# Reshaping a nanobody against the Thoeris protein ThsB

The nanobody covered a helix and neighbouring loops on the TIR-like domain of the bacterial Thoeris protein ThsB. All structures here were predicted, and every binding outcome was computed from them rather than measured.

Target sequence: MKSRAFVSFDYDNDAVLKEFLIGQAKLDDSPFWIADWSIKVASPGWKEEARRRIRASDVVVVLCGQHTDTAIGVDVEVKIAQEEGIPYFLLKGYKNTTCLKPKAAKSADKMYDWTWSNLKILIGGGR

Starting nanobody: EVQLVESGGGLVKPGGSLRLSCAASGFTISGYFLAWFRQAPGKEREFVSAILDDGRTGYVDSVKGRFTISRDNAKNSLYLQMNSLRAEDTAVYYCAAFALDGSVDGNDLYWGQGTLVTVSS

Modelled complex:
Amino acid sequence: MKSRAFVSFDYDNDAVLKEFLIGQAKLDDSPFWIADWSIKVASPGWKEEARRRIRASDVVVVLCGQHTDTAIGVDVEVKIAQEEGIPYFLLKGYKNTTCLKPKAAKSADKMYDWTWSNLKILIGGGR
Amino acid sequence: EVQLVESGGGLVKPGGSLRLSCAASGFTISGYFLAWFRQAPGKEREFVSAILDDGRTGYVDSVKGRFTISRDNAKNSLYLQMNSLRAEDTAVYYCAAFALDGSVDGNDLYWGQGTLVTVSS
């Protein structure tokens, strides 16, 4: 049974990362599928809709980029995951570029290298 | 210095075929996750197909069985064979390379400039 994932990302800067994760989810051996992803902050009622999508998910995948620490949407989505008790993990979105954690991340939250091997372990609950 | 250049786009009737090519220069595609994306007028860019360095492939459901992605590391190129084309396949098609491991010495992400595919009666 594939895990249902919500993808949290900096909507204004890192949308391409979400598209690459969608591509990985379509691989035949993928342990997950993308059920939903970040909502544009300017949309009316976006926080309520984000909560609905995250509550329906098995896991939140946070794609961290250069501006993630100031991405209000990601900050709210991580807080929602924490409040709703939905597991989440942070992926380093760019290998050779400095990536920043969202402000809502806890001090113990590790930013993992984005490899197919790590992704399969993380989706399965390994930390 | 680094480029991905798409070619092979054009106008084709429904049911027709096109073969898109994407040539990389300034870096080696080996080690990269290679993908095709497309953007139709007024829509967001969407994933079409990907091929990993180990040859595994993935496709969006709407193109499965009609499109075939391939890579030729010796020619430093990515291809998309598009058969049984439909009007909804009309879009600008972009190739992309994304770094997945620590073996690459270039940028994490490269995009091509796009090639237009128009499927019209």
């Amino acid at each position: 049974m594939k895990s249902r994932a919500f993808v949290s990302f900096d909507y204004d800067n890192d949308a391409v990362l979400k598209e690459f994760l969608i591509g990985q989810a379509k691989l035949d051996d993928s342990p997950f599928w993308i059920a939903d992803w970040s909502i544009k902050v300017a949309s009316p009622g976006w926080k309520e809709e984000a909560r609905r999508r995250i509550r329906a998910s098995d896991v939140v995948v946070v794609l961290c980029g250069q501006h993630t620490d100031t991405a209000i949407g990601v900050d709210v989505e991580v807080k929602i995951a924490q409040e709703e008790g939905i597991p989440y993990f942070l992926l380093k979105g760019y290998k050779n570029t400095t990536c920043l954690k969202p402000k809502a991340a806890k001090s113990a939250d590790k930013m993992y290298d984005w490899t197919w091997s790590n992704l399969k372990i993380l989706i399965g609950g390994g930390r | 210095e680094v480029q991905l250049v798409e070619s092979g786009g054009g106008l084709v009737k429904p049911g027709g075929s096109l073969r898109l090519s994407c040539a990389a220069s300034g870096f080696t595609i080996s080690g990269y996750f290679l993908a095709w994306f497309r953007q139709a007028p007024g829509k967001e860019r969407e994933f079409v197909s990907a091929i990993l360095d180990d040859g595994r492939t993935g496709y969006v459901d709407s193109v499965k069985g009609r499109f075939t992605i391939s890579r030729d590391n010796a020619k430093n190129s990515l291809y998309l064979q598009m058969n049984s084309l439909r009007a909804e396949d009309t879009a600008v098609y972009y190739c992309a390379a994304f770094a997945l491991d620590g073996s690459v010495d270039g940028n994490d992400l490269y995009w091509g400039q796009g090639t237009l595919v128009t499927v019209s009666s």

Numbering is sequential along each chain, with no antibody scheme. The target's helical Phe20 lay among hydrophobic binder residues from CDR1, CDR3 and the framework. CDR2 faced the target's Leu27–Asp29 loop, while CDR3 reached its Tyr94–Asn96 loop and Trp114.

Each trial modified the best design so far, and only improvements were carried forward. Changed residues are always the binder's, and their contact partners the target's.

## Trial 1

Three changes came together: glycine 58 to arginine, phenylalanine 98 to leucine and aspartate 108 to histidine. Gly58 had grazed target Lys26 and Leu27, Phe98 had rested against Leu17, Phe20 and Trp114, and Asp108 had hydrogen-bonded to the Lys95 and Asn96 backbone.

The predicted effect on binding was strongly negative. No reliable pose emerged, leaving the cause open.

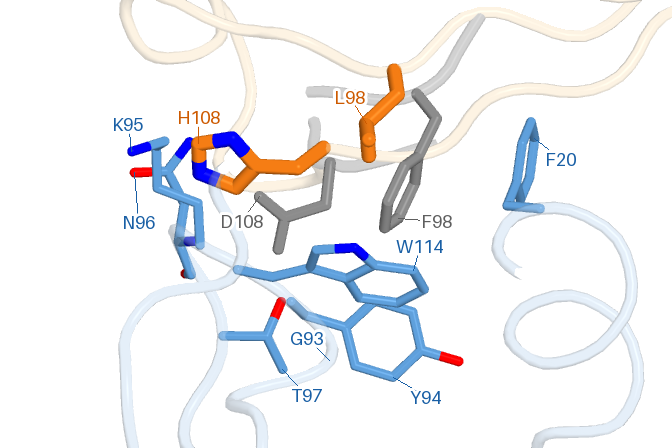
Aspartate 108 to histidine and phenylalanine 98 to leucine (old side chains gray, new orange), with target Phe20 and Lys95 (blue). Dashes in these pictures mark polar contacts in a single prediction; the discussion ignores those that don't recur across predictions.

## Trial 2

This trial changed leucine 52 to isoleucine and threonine 57 to isoleucine, both beside target Leu27, and the loop-binding aspartate 108 to arginine.

For this binder, the combination hindered predicted binding. Its placement was uncertain, though arginine may have suited the positively charged Lys95 poorly.

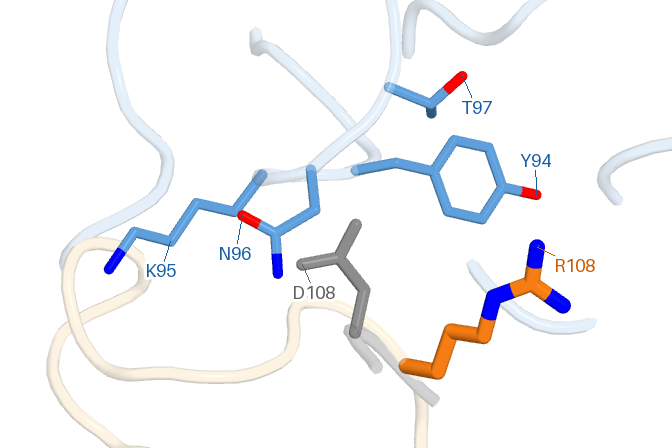
Aspartate 108 to arginine, near target Lys95 and Asn96.

## Trial 3

In CDR2, threonine 57 went to leucine and glycine 58 to tyrosine. Both had only brushed target Leu27.

The pair ranked as a large predicted regression from the best design so far. There was no dependable pose, but position 58 may have lacked room for a ring.

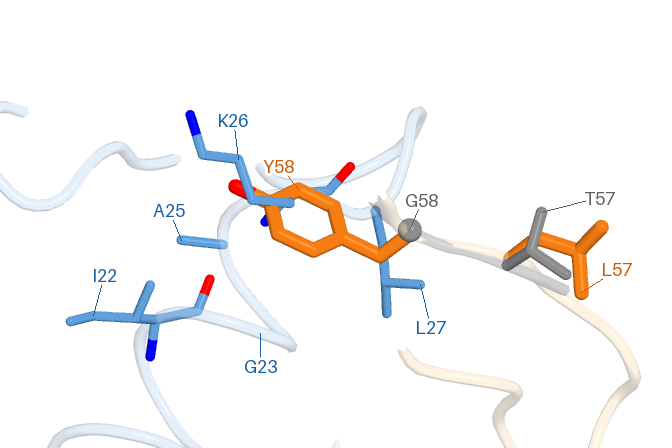
Glycine 58 to tyrosine and threonine 57 to leucine, near target Lys26 and Leu27.

## Trial 4

Next came arginine 56 to tryptophan, threonine 57 to glutamate and glycine 58 to tyrosine. Arg56 had formed a salt bridge with target Asp29.

My read of the prediction was a probable large loss in affinity. The geometry was unresolved, and bulk at 58 was again a suspect.

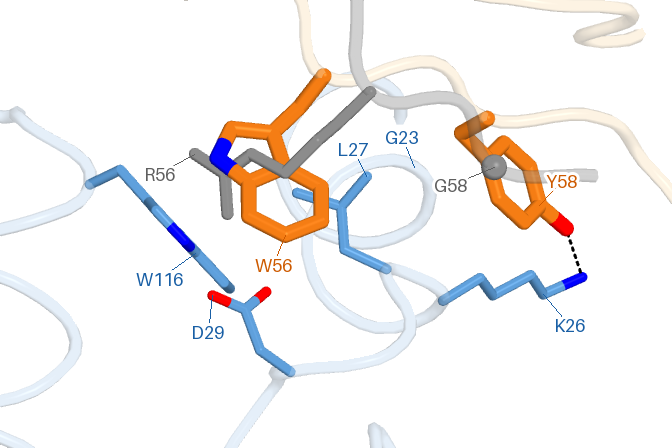
Arginine 56 to tryptophan and glycine 58 to tyrosine, near target Leu27 and Asp29.

## Trial 5

The changes were phenylalanine 33 to tyrosine and arginine 56 to serine. Phe33, in CDR1, had covered target Phe20, Gly23 and Gln24, while Arg56 had paired with Asp29.

The effect on computed binding was positive, and both were kept. Tyr33 still packed against Phe20 and now hydrogen-bonded to its backbone, while Ser56 gave up the salt bridge. Tyrosine's added hydroxyl may have helped, though neither change was tested alone.

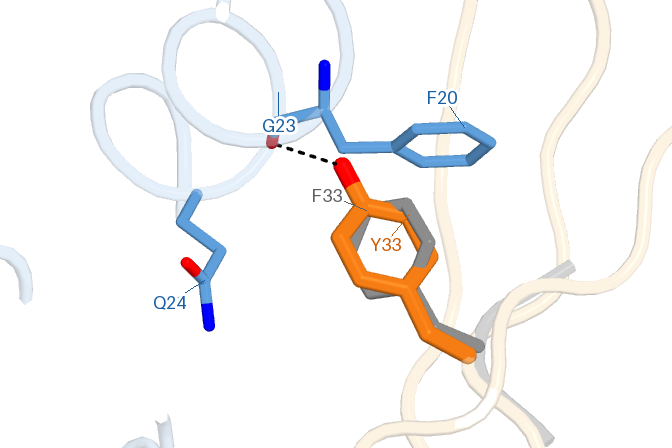
Phenylalanine 33 to tyrosine, near target Phe20 and Gln24.

## Trial 6

This trial changed leucine 52 to serine, leucine 100 to glycine and leucine 109 to aspartate. Leu52 had touched target Leu27 and Trp116, Leu100 had met Trp114, and Leu109 had covered Val16 and Phe20.

The set hindered modelled binding. Ser52 and Gly100 largely let go, and Asp109 kept only Phe20. Less hydrophobic cover and a charge beside that ring were plausible costs.

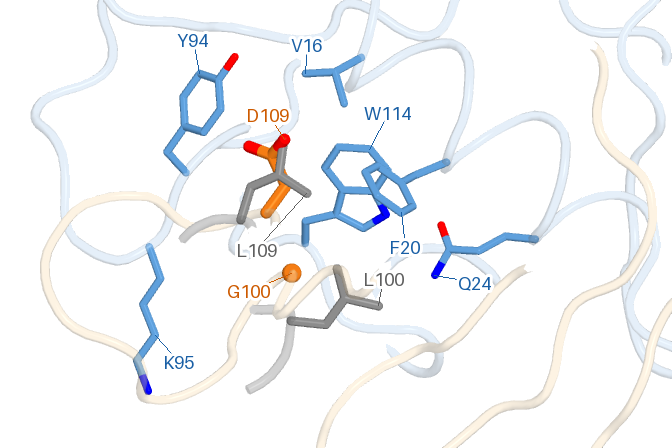
Leucine 100 to glycine and leucine 109 to aspartate, near target Phe20 and Trp114.

## Trial 7

Leucine 52 went to isoleucine, leucine 100 to glutamate and glycine 102 to glutamate. The leucines had contacted target Leu27, Trp116 and Trp114, and Gly102 had skimmed Lys95.

The prediction was a regression. Ile52 lost Trp116, Glu100 left Trp114, and Glu102 approached the like-charged Asp113. Lost packing against the tryptophans probably contributed.

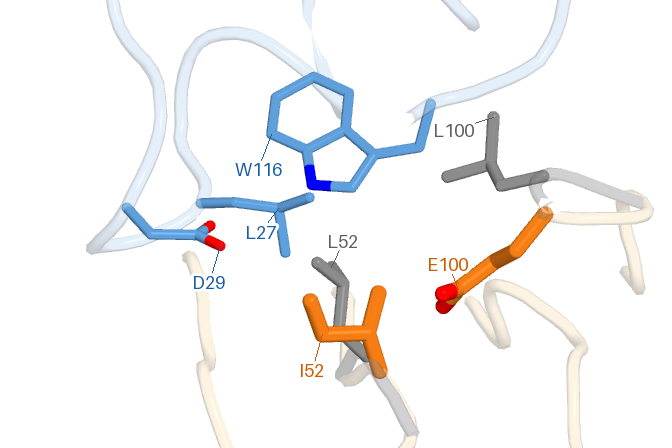
Leucine 100 to glutamate and leucine 52 to isoleucine, with target Leu27 and Trp116.

## Trial 8

Three residues touching target Phe20 changed: tyrosine 33 to tryptophan, alanine 96 to tryptophan and leucine 109 to phenylalanine.

I read the prediction as a probable loss in affinity. Trp33 reached Trp114 and Trp96 stayed on Phe20, but Phe109 and the binder's framework Phe37 lost that ring, suggesting crowding.

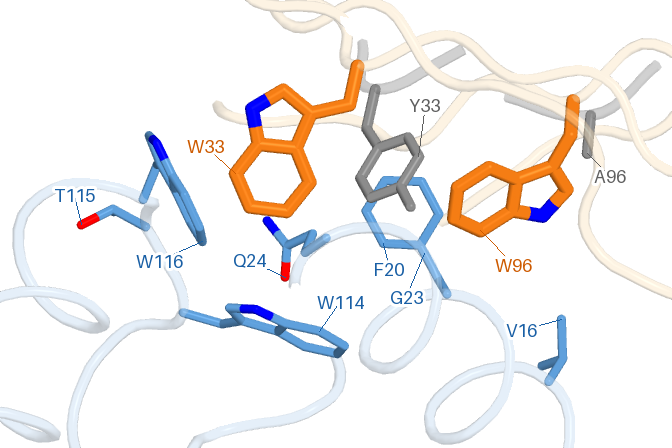
Tyrosine 33 and alanine 96 to tryptophan, near target Phe20 and Trp114.

## Trial 9

The changes were tyrosine 33 to histidine, glycine 106 to methionine and aspartate 108 to leucine. Tyr33 had held target Phe20, Gly106 had grazed Asn96, and Asp108 had hydrogen-bonded to Lys95, Asn96 and Thr97.

The computed effect on binding was strongly negative, with no trustworthy pose. Leucine's side chain cannot make aspartate's hydrogen bonds, which may have mattered.

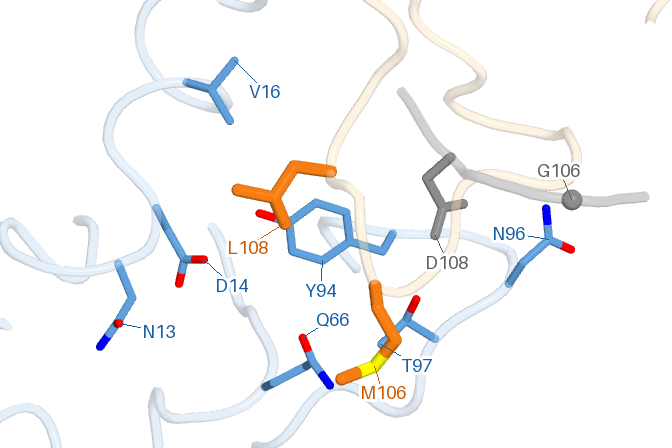
Aspartate 108 to leucine and glycine 106 to methionine, near target Tyr94 and Asn96.

## Trial 10

In CDR3, valine 104 went to arginine and aspartate 108 to glutamate. Val104 had brushed target Asn96, on the loop that Asp108 bonded to.

For this binder, the pair greatly hindered predicted binding. The pose was too uncertain to explain why, although Arg104 might have been repelled by Lys95.

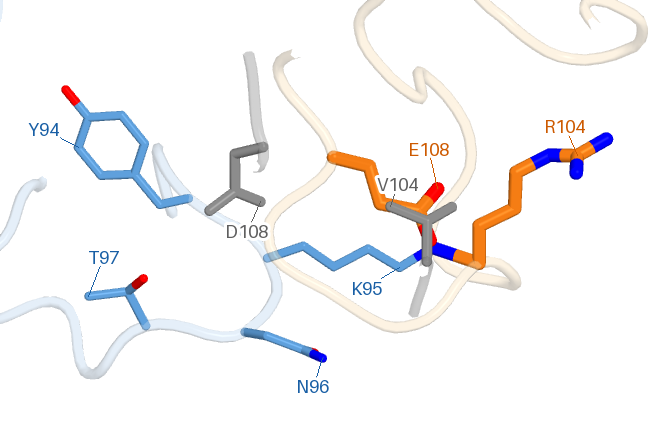
Aspartate 108 to glutamate and valine 104 to arginine, near target Lys95 and Asn96.

## Trial 11

This trial changed leucine 52 to serine, phenylalanine 98 to lysine and glycine 102 to aspartate. Leu52 had touched target Leu27 and Trp116, Phe98 had nestled among Leu17, Phe20, Tyr94 and Trp114, and Gly102 had skimmed Lys95.

The result was a predicted improvement on the best design so far, and all three were kept. Lys98 lay against Phe20 and Trp114 and hydrogen-bonded to the Gly93 backbone. Its hydrocarbon stem and polar tip may have offset Ser52's minimal contact and Asp102's closeness to target Asp113.

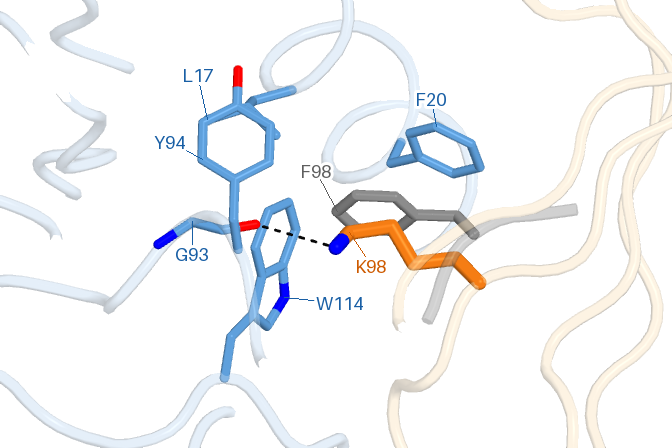
Phenylalanine 98 to lysine, near target Phe20, Gly93 and Trp114.

## Trial 12

Serine 56 went to arginine and lysine 98 to serine. Ser56 had lightly touched the target's Leu27–Asp29 loop, while Lys98 had spanned Phe20, Trp114 and Gly93.

My read was a probable large drop in predicted affinity. Arg56 regained its Asp29 salt bridge, but Ser98 reached only Phe20, suggesting that lysine's reach mattered more than that bridge.

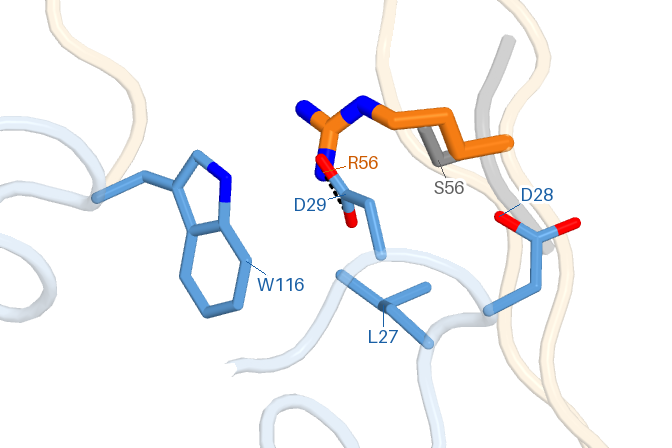
Serine 56 to arginine, near target Leu27 and Asp29.

## Trial 13

Next came aspartate 54 to glutamate, leucine 100 to phenylalanine and aspartate 108 to glutamate. Asp54 had sat near target Asp29, Leu100 had contacted Gln24, Trp114 and Trp116, and Asp108 had held Tyr94–Asn96.

The predicted effect on binding was positive, and all three were carried forward. Phe100 packed against Phe20, Gln24 and Trp114, Glu108 kept the Lys95 backbone bond, and Glu54 stayed near Asp29. Binder Asp102 gained a salt bridge with Lys95. That bridge and the aromatic packing plausibly outweighed the hydrogen bonds lost by binder Tyr33.

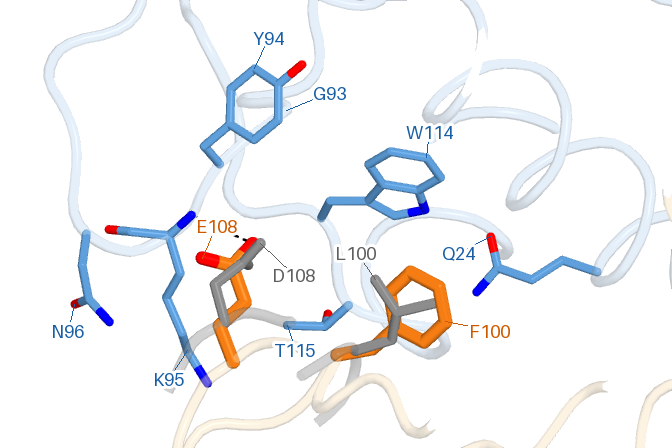
Leucine 100 to phenylalanine and aspartate 108 to glutamate, near target Lys95 and Trp114.

## Trial 14

Tyrosine 33 went to leucine and lysine 98 to tryptophan. Both had rested on target Phe20, and Tyr33 also on Gly23.

The pair severely hindered modelled binding. Trp98 added Gln24 and Trp114, but Leu33 moved to Leu27, so losing an aromatic ring at 33 may have been costly.

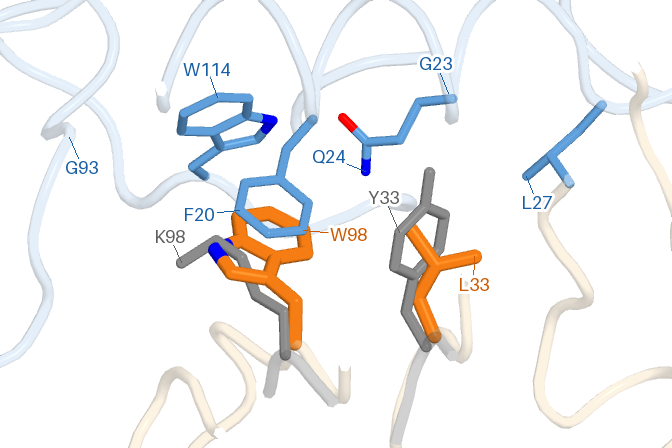
Tyrosine 33 to leucine and lysine 98 to tryptophan, near target Phe20 and Leu27.

## Trial 15

The changes were phenylalanine 100 to methionine and glutamate 108 to tryptophan. Phe100 had linked target Phe20 and Trp114, and Glu108 had held Tyr94 and Lys95.

This ranked as a large predicted regression. Met100 shifted to Trp116, and Trp108 packed widely without the Lys95 backbone bond. Binder Asp102 also lost its salt bridge. Broad contact apparently could not replace these specific interactions.

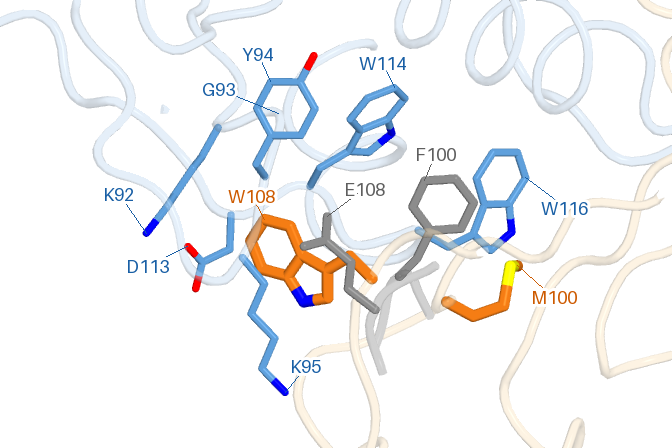
Glutamate 108 to tryptophan and phenylalanine 100 to methionine, near target Lys95 and Trp116.

## Trial 16

Glutamate 108, against target Tyr94 and Lys95, went to glutamine, and leucine 109, against Phe20, to tyrosine.

I read this as a probable loss in computed affinity. Gln108 added a bond to the Gly93 backbone and Tyr109 reached Tyr94, but binder Asp102's bridge disappeared. Weaker charge pairing around Lys95 was a possible cause.

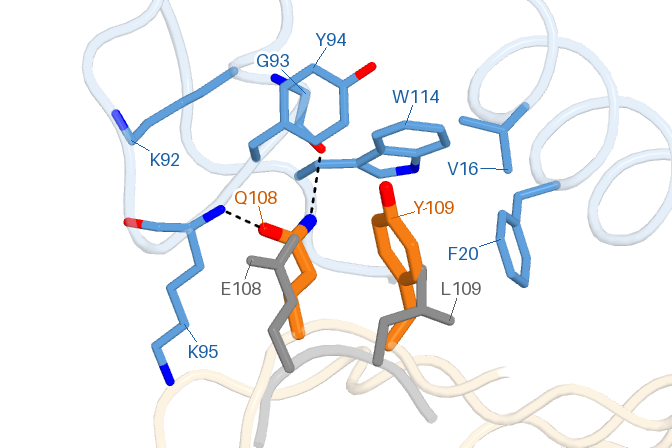
Glutamate 108 to glutamine and leucine 109 to tyrosine, near target Phe20, Tyr94 and Lys95.

## Trial 17

This trial changed serine 52 to threonine, glycine 58 to asparagine and aspartate 101 to leucine. The first two had grazed target Leu27, and Asp101's backbone had hydrogen-bonded to Lys95.

The expected effect on binding was strongly negative. Thr52 met Leu27 and Asn58 met Lys26, but the binder shifted and Leu101 found no consistent partner. Added CDR2 bulk may have displaced it.

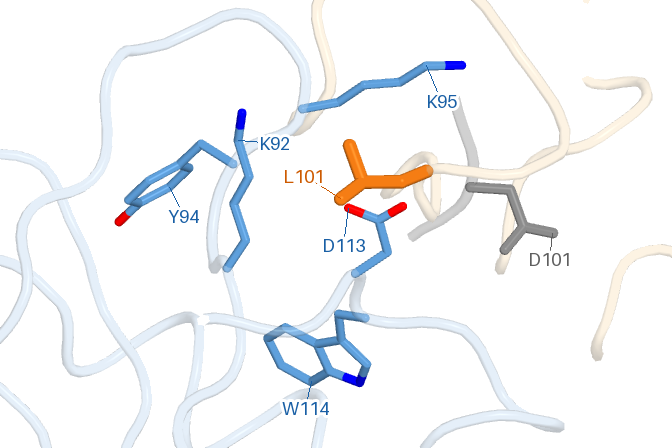
Aspartate 101 to leucine, with target Tyr94 and Lys95.

## Trial 18

Alanine 96, against target Phe20, went to phenylalanine, and aspartate 102, salt-bridged to Lys95, to tryptophan.

For this binder, the pair greatly hindered predicted binding. Phe96 still touched Phe20, while Trp102 spread across Tyr94, Lys95 and Trp114. The lost bridge or crowding at Phe20 may have outweighed the added contacts.

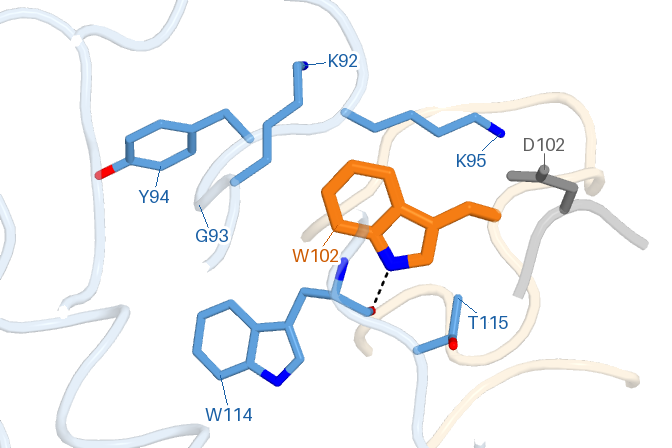
Aspartate 102 to tryptophan, near target Lys95 and Trp114.

## What this target wants

The best design came from trial 13 and included the changes from trials 5 and 11. It ranked far above the start, with a confidently predicted interface.

Final nanobody: EVQLVESGGGLVKPGGSLRLSCAASGFTISGYYLAWFRQAPGKEREFVSAISDEGSTGYVDSVKGRFTISRDNAKNSLYLQMNSLRAEDTAVYYCAAKAFDDSVDGNELYWGQGTLVTVSS

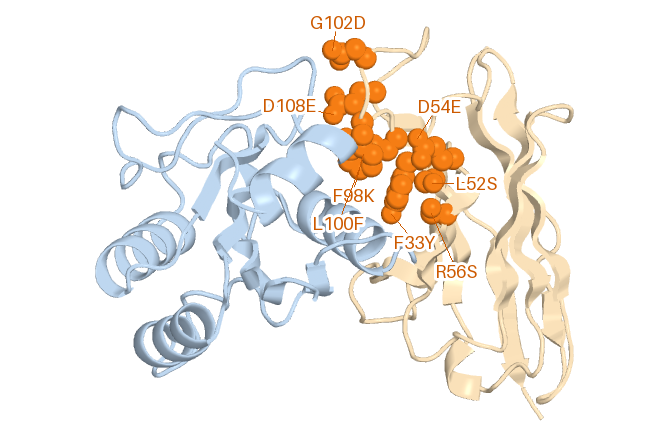
The final complex, with the target pale blue, the binder pale orange and side chains differing from the start as orange spheres.

Because changes came in groups, preferences at single positions remain inferences. Around target Phe20, the predictions favored a fitted shell of binder residues: aromatic Tyr33 and Phe100, small Ala96, long Lys98 and aliphatic Leu109. Framework Phe37, Phe47 and Trp111 also covered the helix, and Asp61 paired with target Lys26, though none of these was varied.

Near target Lys95, the predictions favored acidic side chains at binder positions 102 and 108, alongside Asp101's backbone bond. In CDR2 they favored small residues: Ser52, Ser56 and Gly58. They disfavored designs that enlarged 58 or 96, gave up the packing on target Trp114 from position 100, or removed the acids facing Lys95, even when the replacements touched more of the target.